# Substitutions in a minibinder against a cupin type-2 domain-containing protein

The target is a cupin type-2 domain-containing protein: MKTLVSTLSKSSTDLNEWWEVTPGERFTIRTSVKETGGLYTMIEVTADSRNGVPVHTHANEEEHFIVLEGNVHLTNGDESSTLSTGDSATVKRGTPHAWCNISDSRVRMLIIFSPGHMEEAFRLIGSMDGGDLAAIAESAKSGGSTIVGPPPFENIYSVMSPRPTT

The starting minibinder: MSDTEKTLEWIKKKRPDVYEKLKKFSEEDLQRLFFQYMLPVYAPGGPGSFKSEAEEKKFLEEFAKVVQ

Predicted starting complex, target first:
Amino acid sequence: MKTLVSTLSKSSTDLNEWWEVTPGERFTIRTSVKETGGLYTMIEVTADSRNGVPVHTHANEEEHFIVLEGNVHLTNGDESSTLSTGDSATVKRGTPHAWCNISDSRVRMLIIFSPGHMEEAFRLIGSMDGGDLAAIAESAKSGGSTIVGPPPFENIYSVMSPRPTT
Amino acid sequence: MSDTEKTLEWIKKKRPDVYEKLKKFSEEDLQRLFFQYMLPVYAPGGPGSFKSEAEEKKFLEEFAKVVQ
Repeated sequence: MKTLVSTLSKSSTDLNEWWEVTPGERFTIRTSVKETGGLYTMIEVTADSRNGVPVHTHANEEEHFIVLEGNVHLTNGDESSTLSTGDSATVKRGTPHAWCNISDSRVRMLIIFSPGHMEEAFRLIGSMDGGDLAAIAESAKSGGSTIVGPPPFENIYSVMSPRPTT
Repeated sequence: MSDTEKTLEWIKKKRPDVYEKLKKFSEEDLQRLFFQYMLPVYAPGGPGSFKSEAEEKKFLEEFAKVVQ
């Protein structure tokens, strides 16, 4: 076979559907937990400059990052690194972690949660107003995530100060 | 009232100096910032998941550094 035909994971309601968490941070479910029999969920995330998540843990999931384009800064326990195109990293179950895009360009990455229990939380968050912090926090908790703190202050805004609006 | 607005009102009451700096941020920047920095302490009805006034003050001091 000369050409691989990409087999996209889809459902009739979620085909190529993207949800926005906050302005500039979007995800889609590439492989559903139903398709894997509970073994994992794979999402694709795109995130603009300065998008990121607070420090959190997953009680039940390990989490695998695979960067498809661009760069993401990952704090993984006591270590921090920038992942670039083609890089991957694994966050073990229970490890506090956060990511942010501290670059000037969009990042595109795959994130795999194994097992796939967090998928329902992502679907709930995707159905919400992106600015509804209370509901987002509750949805994350229902999926077994514990939000433990803000990201390291120096890594997000000291590197990428907001542009003045005047 | 949106969670962004509730958060801004809380900051205005607790740290008017930080609030003045935040007025320069776009709505999109505020949502990104608050998703990352306020979500850990957000309770129904607004920011306020602190065990003590000392913890609240410490959090606000650290948050102030982020916007400077």

All structures and binding outcomes described here are computed predictions, not measurements.

## Around target L133, and binder helices 1 and 4

The first candidate carries K13→E/Y42→W/F63→L/V67→I. Of these binder residues, only Y42 in helix 3 holds a steady contact, lying against target L133 and A134. Predicted affinity decreases relative to the starting design. W42 meets the same two residues and the other positions stay clear of the target, so the contacts do not identify a cause.

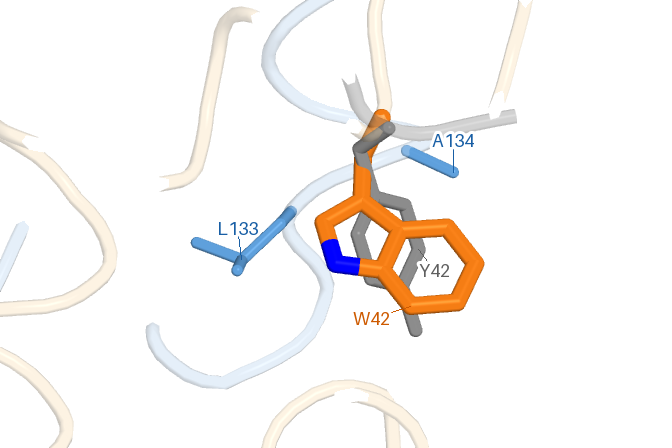
Y42→W beside target L133 and A134, with the old side chain in gray, the new one in orange and target residues in blue. Each close-up shows one of several predicted models, with close polar atoms joined by dashes; the discussion ignores those that don't recur across predictions.

The next candidate applies F63→L alone to the starting design, at a helix 4 position with no lasting target contact. It is inferior by the score. L63 gains no partner, while binder D3 loses contacts with target D132 and A134, and binder P40 leaves target P54. The phenylalanine may support the binder's own packing, and its removal could account for the previous result.

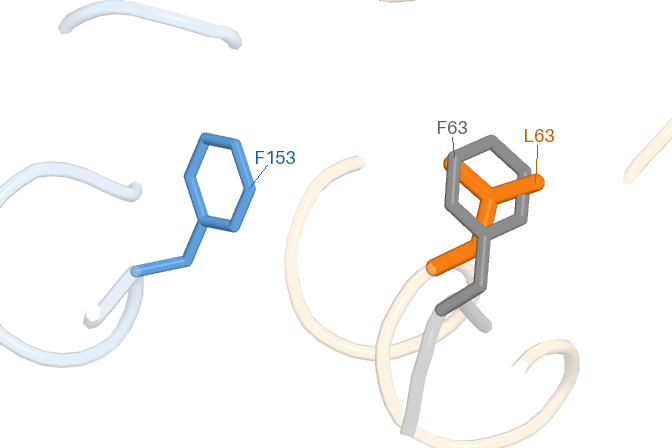
F63→L, shown with target F153.

T7→S removes a methyl group from a helix 1 residue that only grazes target L133. This candidate is expected to be a stronger binder and becomes the running best, so S7 is carried forward. The serine is just as peripheral, but binder R32 now rests on target P23, and binder A43 on target I147. Binder D3 also draws away from the like charge of target D132. A small adjustment in how the binder sits may therefore improve packing and ease repulsion.

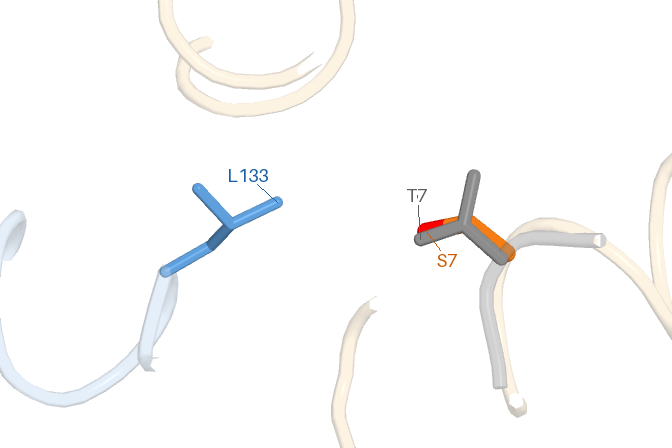
T7→S next to target L133.

## The aromatic residues of helix 3, and the N-terminus

In F35→Y/P40→Y/K65→F, two substitutions fall on the contact face of helix 3. F35 sits among target V21, T22, V53 and I136, and P40 fits against target P54, I147, G149 and P150, while K65 has no steady partner. Predicted affinity decreases sharply.

The binder shifts, leaving Y35 against target T22, P23 and L133, and Y40 against the proline's former partners plus target V148. Binder R32 gains a salt bridge to target D48, but binder D3 loses its hydrogen bonds to the target backbone. A large ring at position 40 could be levering the helix out of place, though this candidate does not isolate it.

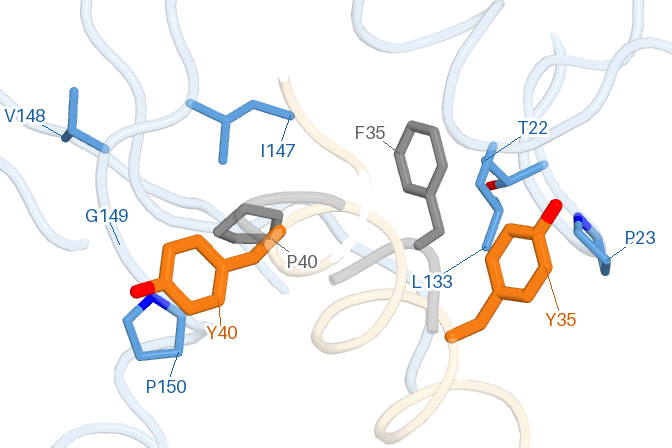
F35→Y/P40→Y with target T22, P23, L133 and I147 through P150.

F35→R/Y42→W/K58→A replaces the same phenylalanine, along with the tyrosine on target L133 and A134 and a helix 4 lysine outside the interface. The candidate is far inferior by the score, and no reliable bound arrangement emerges. One plausible cost is placing a charged arginine among the target's valine and isoleucine side chains.

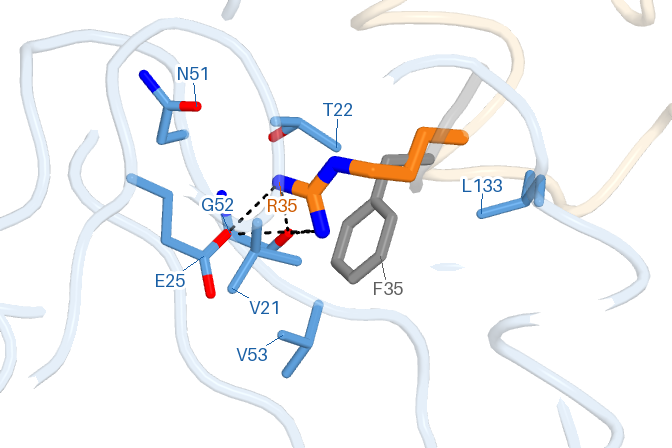
F35→R among target V21, T22, E25, N51, G52, V53 and L133.

S2→N alters the binder's N-terminal loop, where serine has no regular contact with the target. Predicted affinity is essentially unchanged, and the running best keeps S2. N2 brushes target G131 and D132, binder D3 gains a backbone hydrogen bond to G131, and binder R32 meets target N51. These additions apparently bring little net benefit.

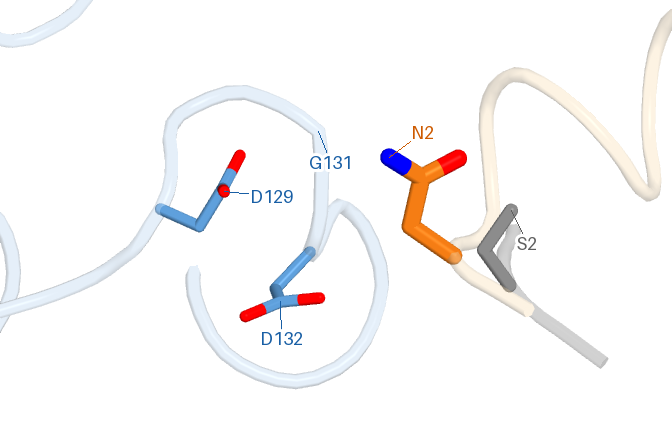
S2→N near target D129, G131 and D132.

## The target surface from I147 to P151

K24→R/D29→Q/P40→A/F59→K spans three binder helices. K24 skims the target's C-terminal tail, D29 forms salt bridges with target R50 and R163, P40 occupies its site by target I147 and G149, and F59 leans on target P150. The result is expected to be a much weaker binder, and its placement is uncertain. Neutralizing D29 and reducing the nonpolar surface offered to target P150 could both contribute.

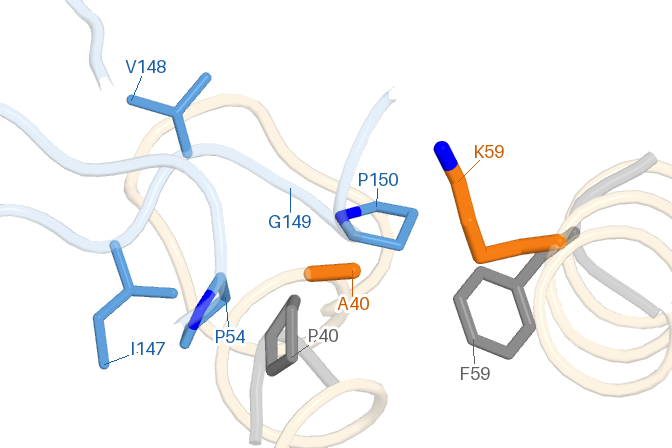
P40→A/F59→K laid onto the earlier design's pose, with target P54 and I147 through P150.

The candidate Y37→V/P40→W/V66→I shrinks the residue covering target P150 and P151, enlarges the proline beside target G149, and extends the valine touching target Y157. By the score it is far inferior. V37 retains only target P151, and W40 makes no steady target contact despite its size, although I66 reaches target F153 as well as Y157. The site that accommodates proline probably has no room for an indole ring.

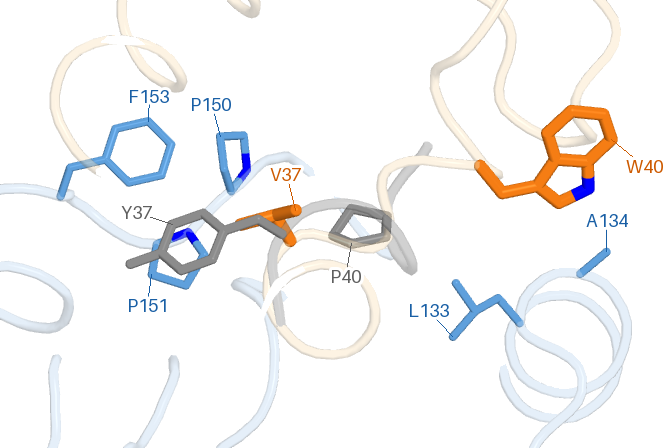
Y37→V/P40→W with the old binder laid onto the new pose, showing target L133, A134, P150, P151 and F153.

Next comes D3→L/D29→E/Y37→F/P40→A. D3 hydrogen-bonds to the backbone of target L133 and A134, D29 pairs with target R50 and R163, and Y37 and P40 share the surface around target P150. Predicted affinity decreases greatly.

L3 still touches target L133, but its side chain cannot form hydrogen bonds, and E29 fails to keep the salt bridges despite having the same charge. F37 preserves the tyrosine's packing, whereas A40 reaches only target G149. Binder L39 also loses target I136 and A137. The decline probably reflects several of these losses together.

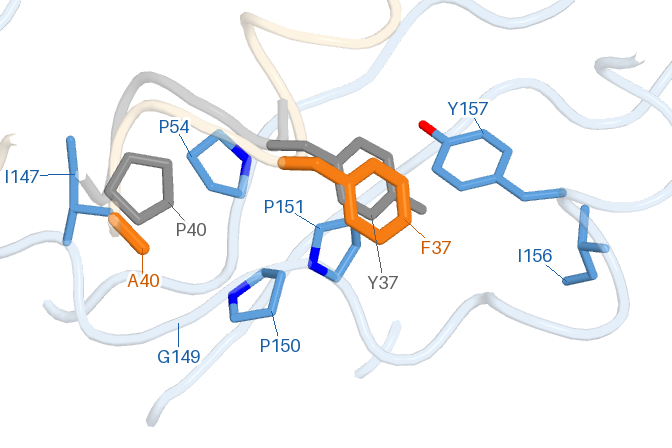
Y37→F/P40→A with target P54, I147, G149, P150, P151, I156 and Y157.

## The middle of helix 3

R32→Y/Q36→I/K65→E replaces two hydrogen-bonding residues and a lysine outside the interface. R32 bonds to the backbone of target P23, and Q36 bonds to that of target R50 while lying against target G52, V53 and P151. This candidate is expected to be a far weaker binder and cannot be placed with confidence. Isoleucine has no polar side-chain group, and a rigid tyrosine may not reach where arginine does, so lost backbone recognition is a reasonable guess.

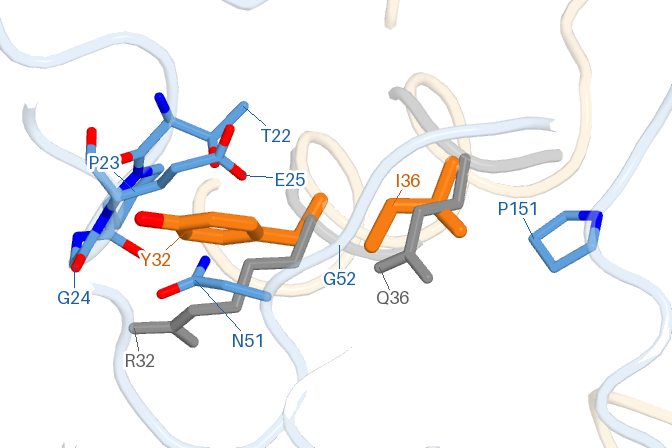
R32→Y/Q36→I laid onto the earlier design's pose, with target T22 through E25, N51, G52 and P151.

In D3→E/F25→D/L39→F/Q68→I, the most enclosed residue is L39, surrounded by target P54, L133, I136, A137 and I147. D3 holds the backbone of target L133 and A134, F25 touches target P162, and Q68 has no steady partner. There is a large decrease in predicted affinity, with no dependable model of the complex. Phenylalanine may crowd the leucine's pocket, although lengthening D3 or putting a charge at position 25 could also matter.

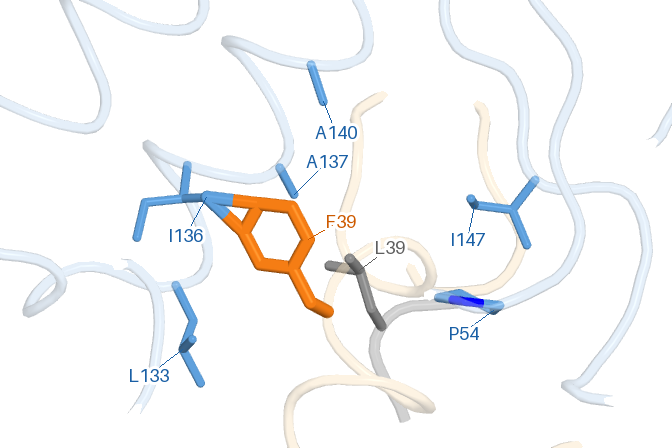
L39→F among target P54, L133, I136, A137, A140 and I147.

L33→T changes a single helix 3 residue that has no persistent target contact in the running best. The candidate proves far inferior by the score. T33 picks up target M160, but binder R32, P40 and A43 lose their contacts with target P23, P150 and I147, respectively. Threonine is β-branched and less suited to a helix than leucine, so it may disturb the helix that presents most of the interface.

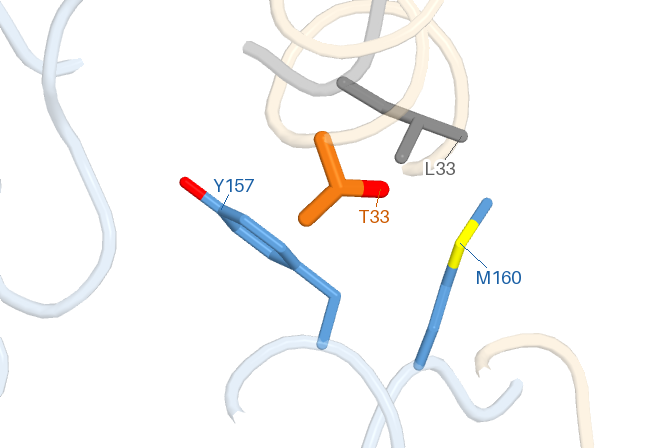
L33→T with target Y157 and M160.

## The flanking helices and target P150 and L133

F59→M exchanges the helix 4 ring that rests on target P150 for a flexible nonpolar chain. Predicted affinity decreases steeply. M59 still touches that proline, binder P44 meets target A137, and binder D3 moves back toward the negative charge of target D132. These changes do not readily explain so large an effect. As at position 63, the ring may help hold the binder's helices in position.

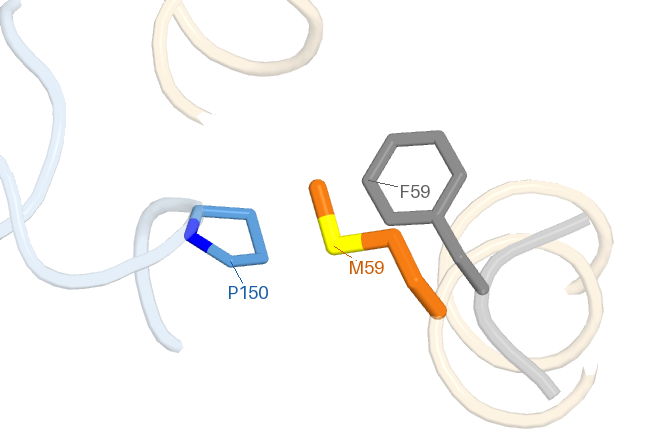
F59→M beside target P150.

D3→P/F25→D/E28→V/K65→R alters the aspartate bonded to target L133 and A134, the phenylalanine on target P162, the glutamate on target P23, and a lysine with no steady contact. A much weaker binder is expected, and its position on the target is unresolved. Proline cannot supply the aspartate's side-chain hydrogen bonds, which is one likely cost among the four substitutions.

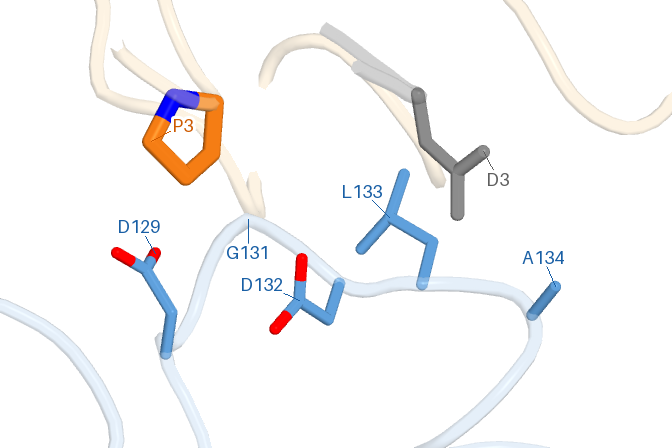
D3→P laid onto the earlier design's pose, with target D129 and G131 through A134.

## The target segment from R50 to P54

With Q36→Y/M38→L/P40→I/F59→I, bulkier residues replace Q36, which lies along target R50, G52 and V53, and P40, which adjoins target P54. M38 has only a glancing contact with target L133, and F59 covers target P150. The candidate is greatly inferior by the score and yields no trustworthy bound structure. Both 36 and 40 lie against target glycines, close to the backbone, where extra bulk is probably hard to accommodate.

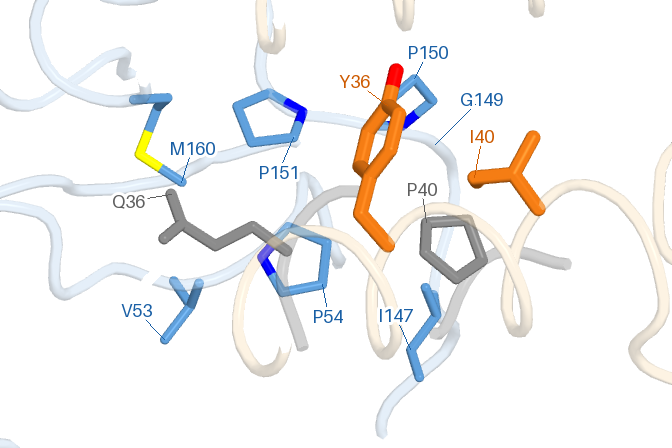
Q36→Y/P40→I laid onto the earlier design's pose, with target V53, P54, I147, G149, P150, P151 and M160.

F25→N/Q36→R/Y42→S/K65→R changes that same glutamine and the outlying K65, and removes the rings lying on target P162 and on target L133 and A134. Predicted affinity decreases by a wide margin, and the pose is too uncertain to assign contacts. Small polar residues would give up nonpolar packing, while R36 would bring a long, positive side chain near target R50. Either effect could be responsible.

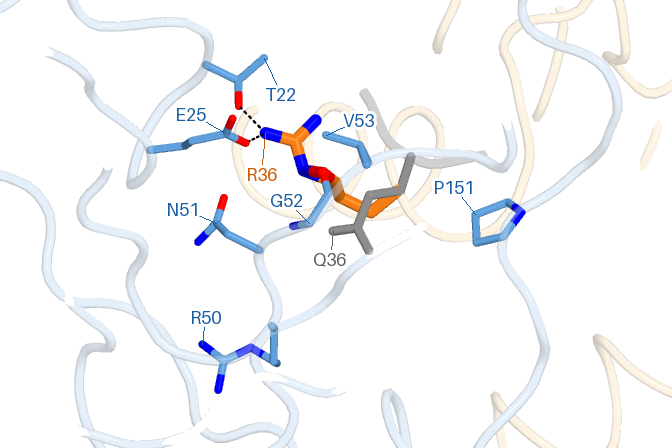
Q36→R with target T22, E25, R50 through V53 and P151.

## Target G131 to A134 and the adjoining face of helix 3

S2→N/Y42→W/P44→K combines two substitutions seen earlier with a new one in helix 3. Y42 lies on target L133 and A134, while neither S2 nor P44 has a steady partner. Predicted affinity increases, and all three substitutions pass into the running best.

N2 now rests on target G131, and the backbones of binder D3 and T4 both hydrogen-bond to that glycine. W42 keeps the tyrosine's partners, K44 just reaches target V148, and binder Q36 gains target Y157. A better-seated N-terminus, a broader ring and the removal of a helical proline may all help. S2→N was neutral alone, so the gain seems to need at least one of the other substitutions.

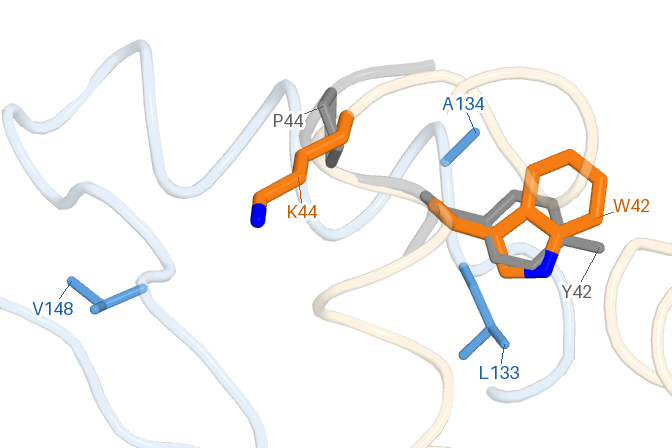
Y42→W/P44→K with target L133, A134 and V148.

On this new background comes T4→N/K24→E/F35→Y/E61→D. T4 has its backbone bond to target G131, K24 touches target P162, F35 sits among target V21, T22, V53 and I136, and E61 is outside the interface. The candidate is superior by the score and becomes the running best with all four substitutions.

N4 keeps the backbone bond and also nestles against target G131, Y35 retains the phenylalanine's partners, and E24 and D61 make no steady target contact. Binder F25 and D29 now lie against target Y157, which also hydrogen-bonds to the backbone of binder L33, while binder Q36 loses target V53. Closer engagement of target G131 and Y157 may explain the gain, but no single substitution can be credited. Tyrosine evidently fits at 35, which points suspicion toward P40→Y in the earlier candidate that contained both.

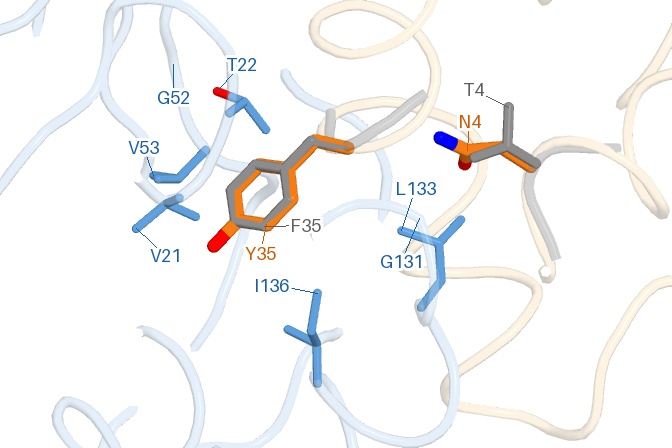
T4→N/F35→Y with target V21, T22, G52, V53, G131, L133 and I136.

Q36→N shortens by one methylene the amide that hydrogen-bonds to target Y157 and to the backbone of target R50. Predicted affinity stays about level, so the running best keeps Q36. N36 still lies against target G52 and P151, but bonds to the backbone of target V53 instead. The new bond may compensate for those lost, suggesting that this loop can accept an amide of either length.

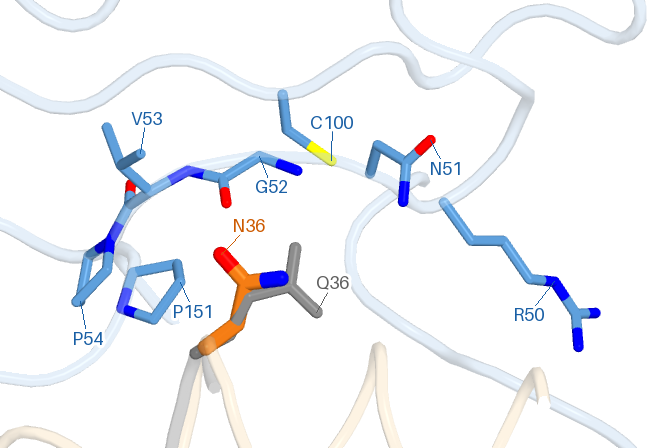
Q36→N with target R50 through P54, C100 and P151.

## The whole interface

The best design overall carries S2→N/T4→N/T7→S/K24→E/F35→Y/Y42→W/P44→K/E61→D. It is expected to be a much stronger binder than the starting design, and its interface is predicted with confidence.

Its sequence is: MNDNEKSLEWIKKKRPDVYEKLKEFSEEDLQRLFYQYMLPVWAKGGPGSFKSEAEEKKFLDEFAKVVQ

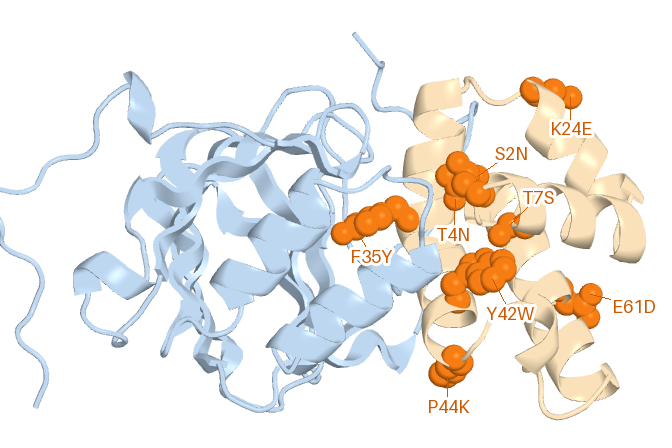
The final complex, with the target in pale blue, the binder in pale orange and the side chains that differ from the start as orange spheres.

The predictions favor a binder whose helix 3 presents nonpolar side chains of closely matched size. That means phenylalanine or tyrosine at 35 against target V21, V53 and I136, leucine at 39 between target L133 and I147, proline at 40 against target P54 and G149, and tyrosine or tryptophan at 42 over target L133 and A134. An aromatic ring at binder position 37 covers target P150 and P151.

Around this core, the favored polar residues mostly recognize the target's backbone. Binder D3 bonds to target L133 and A134, the binder's N-terminal backbone to target G131, binder R32 to target P23, and an amide at binder position 36 to the target's R50 to V53 loop. Binder D29 adds a salt bridge to target R50 and joins binder F25 and L33 around target Y157.

The predictions disfavor replacing binder D3 or P40, putting a charge at 35, and adding bulk at 36 or 39, though these lessons all come from candidates with several substitutions. The single substitutions give the clearest warning: keep leucine at binder position 33 and phenylalanine at 59 and 63, because predicted affinity can depend heavily on residues that touch the target little or not at all.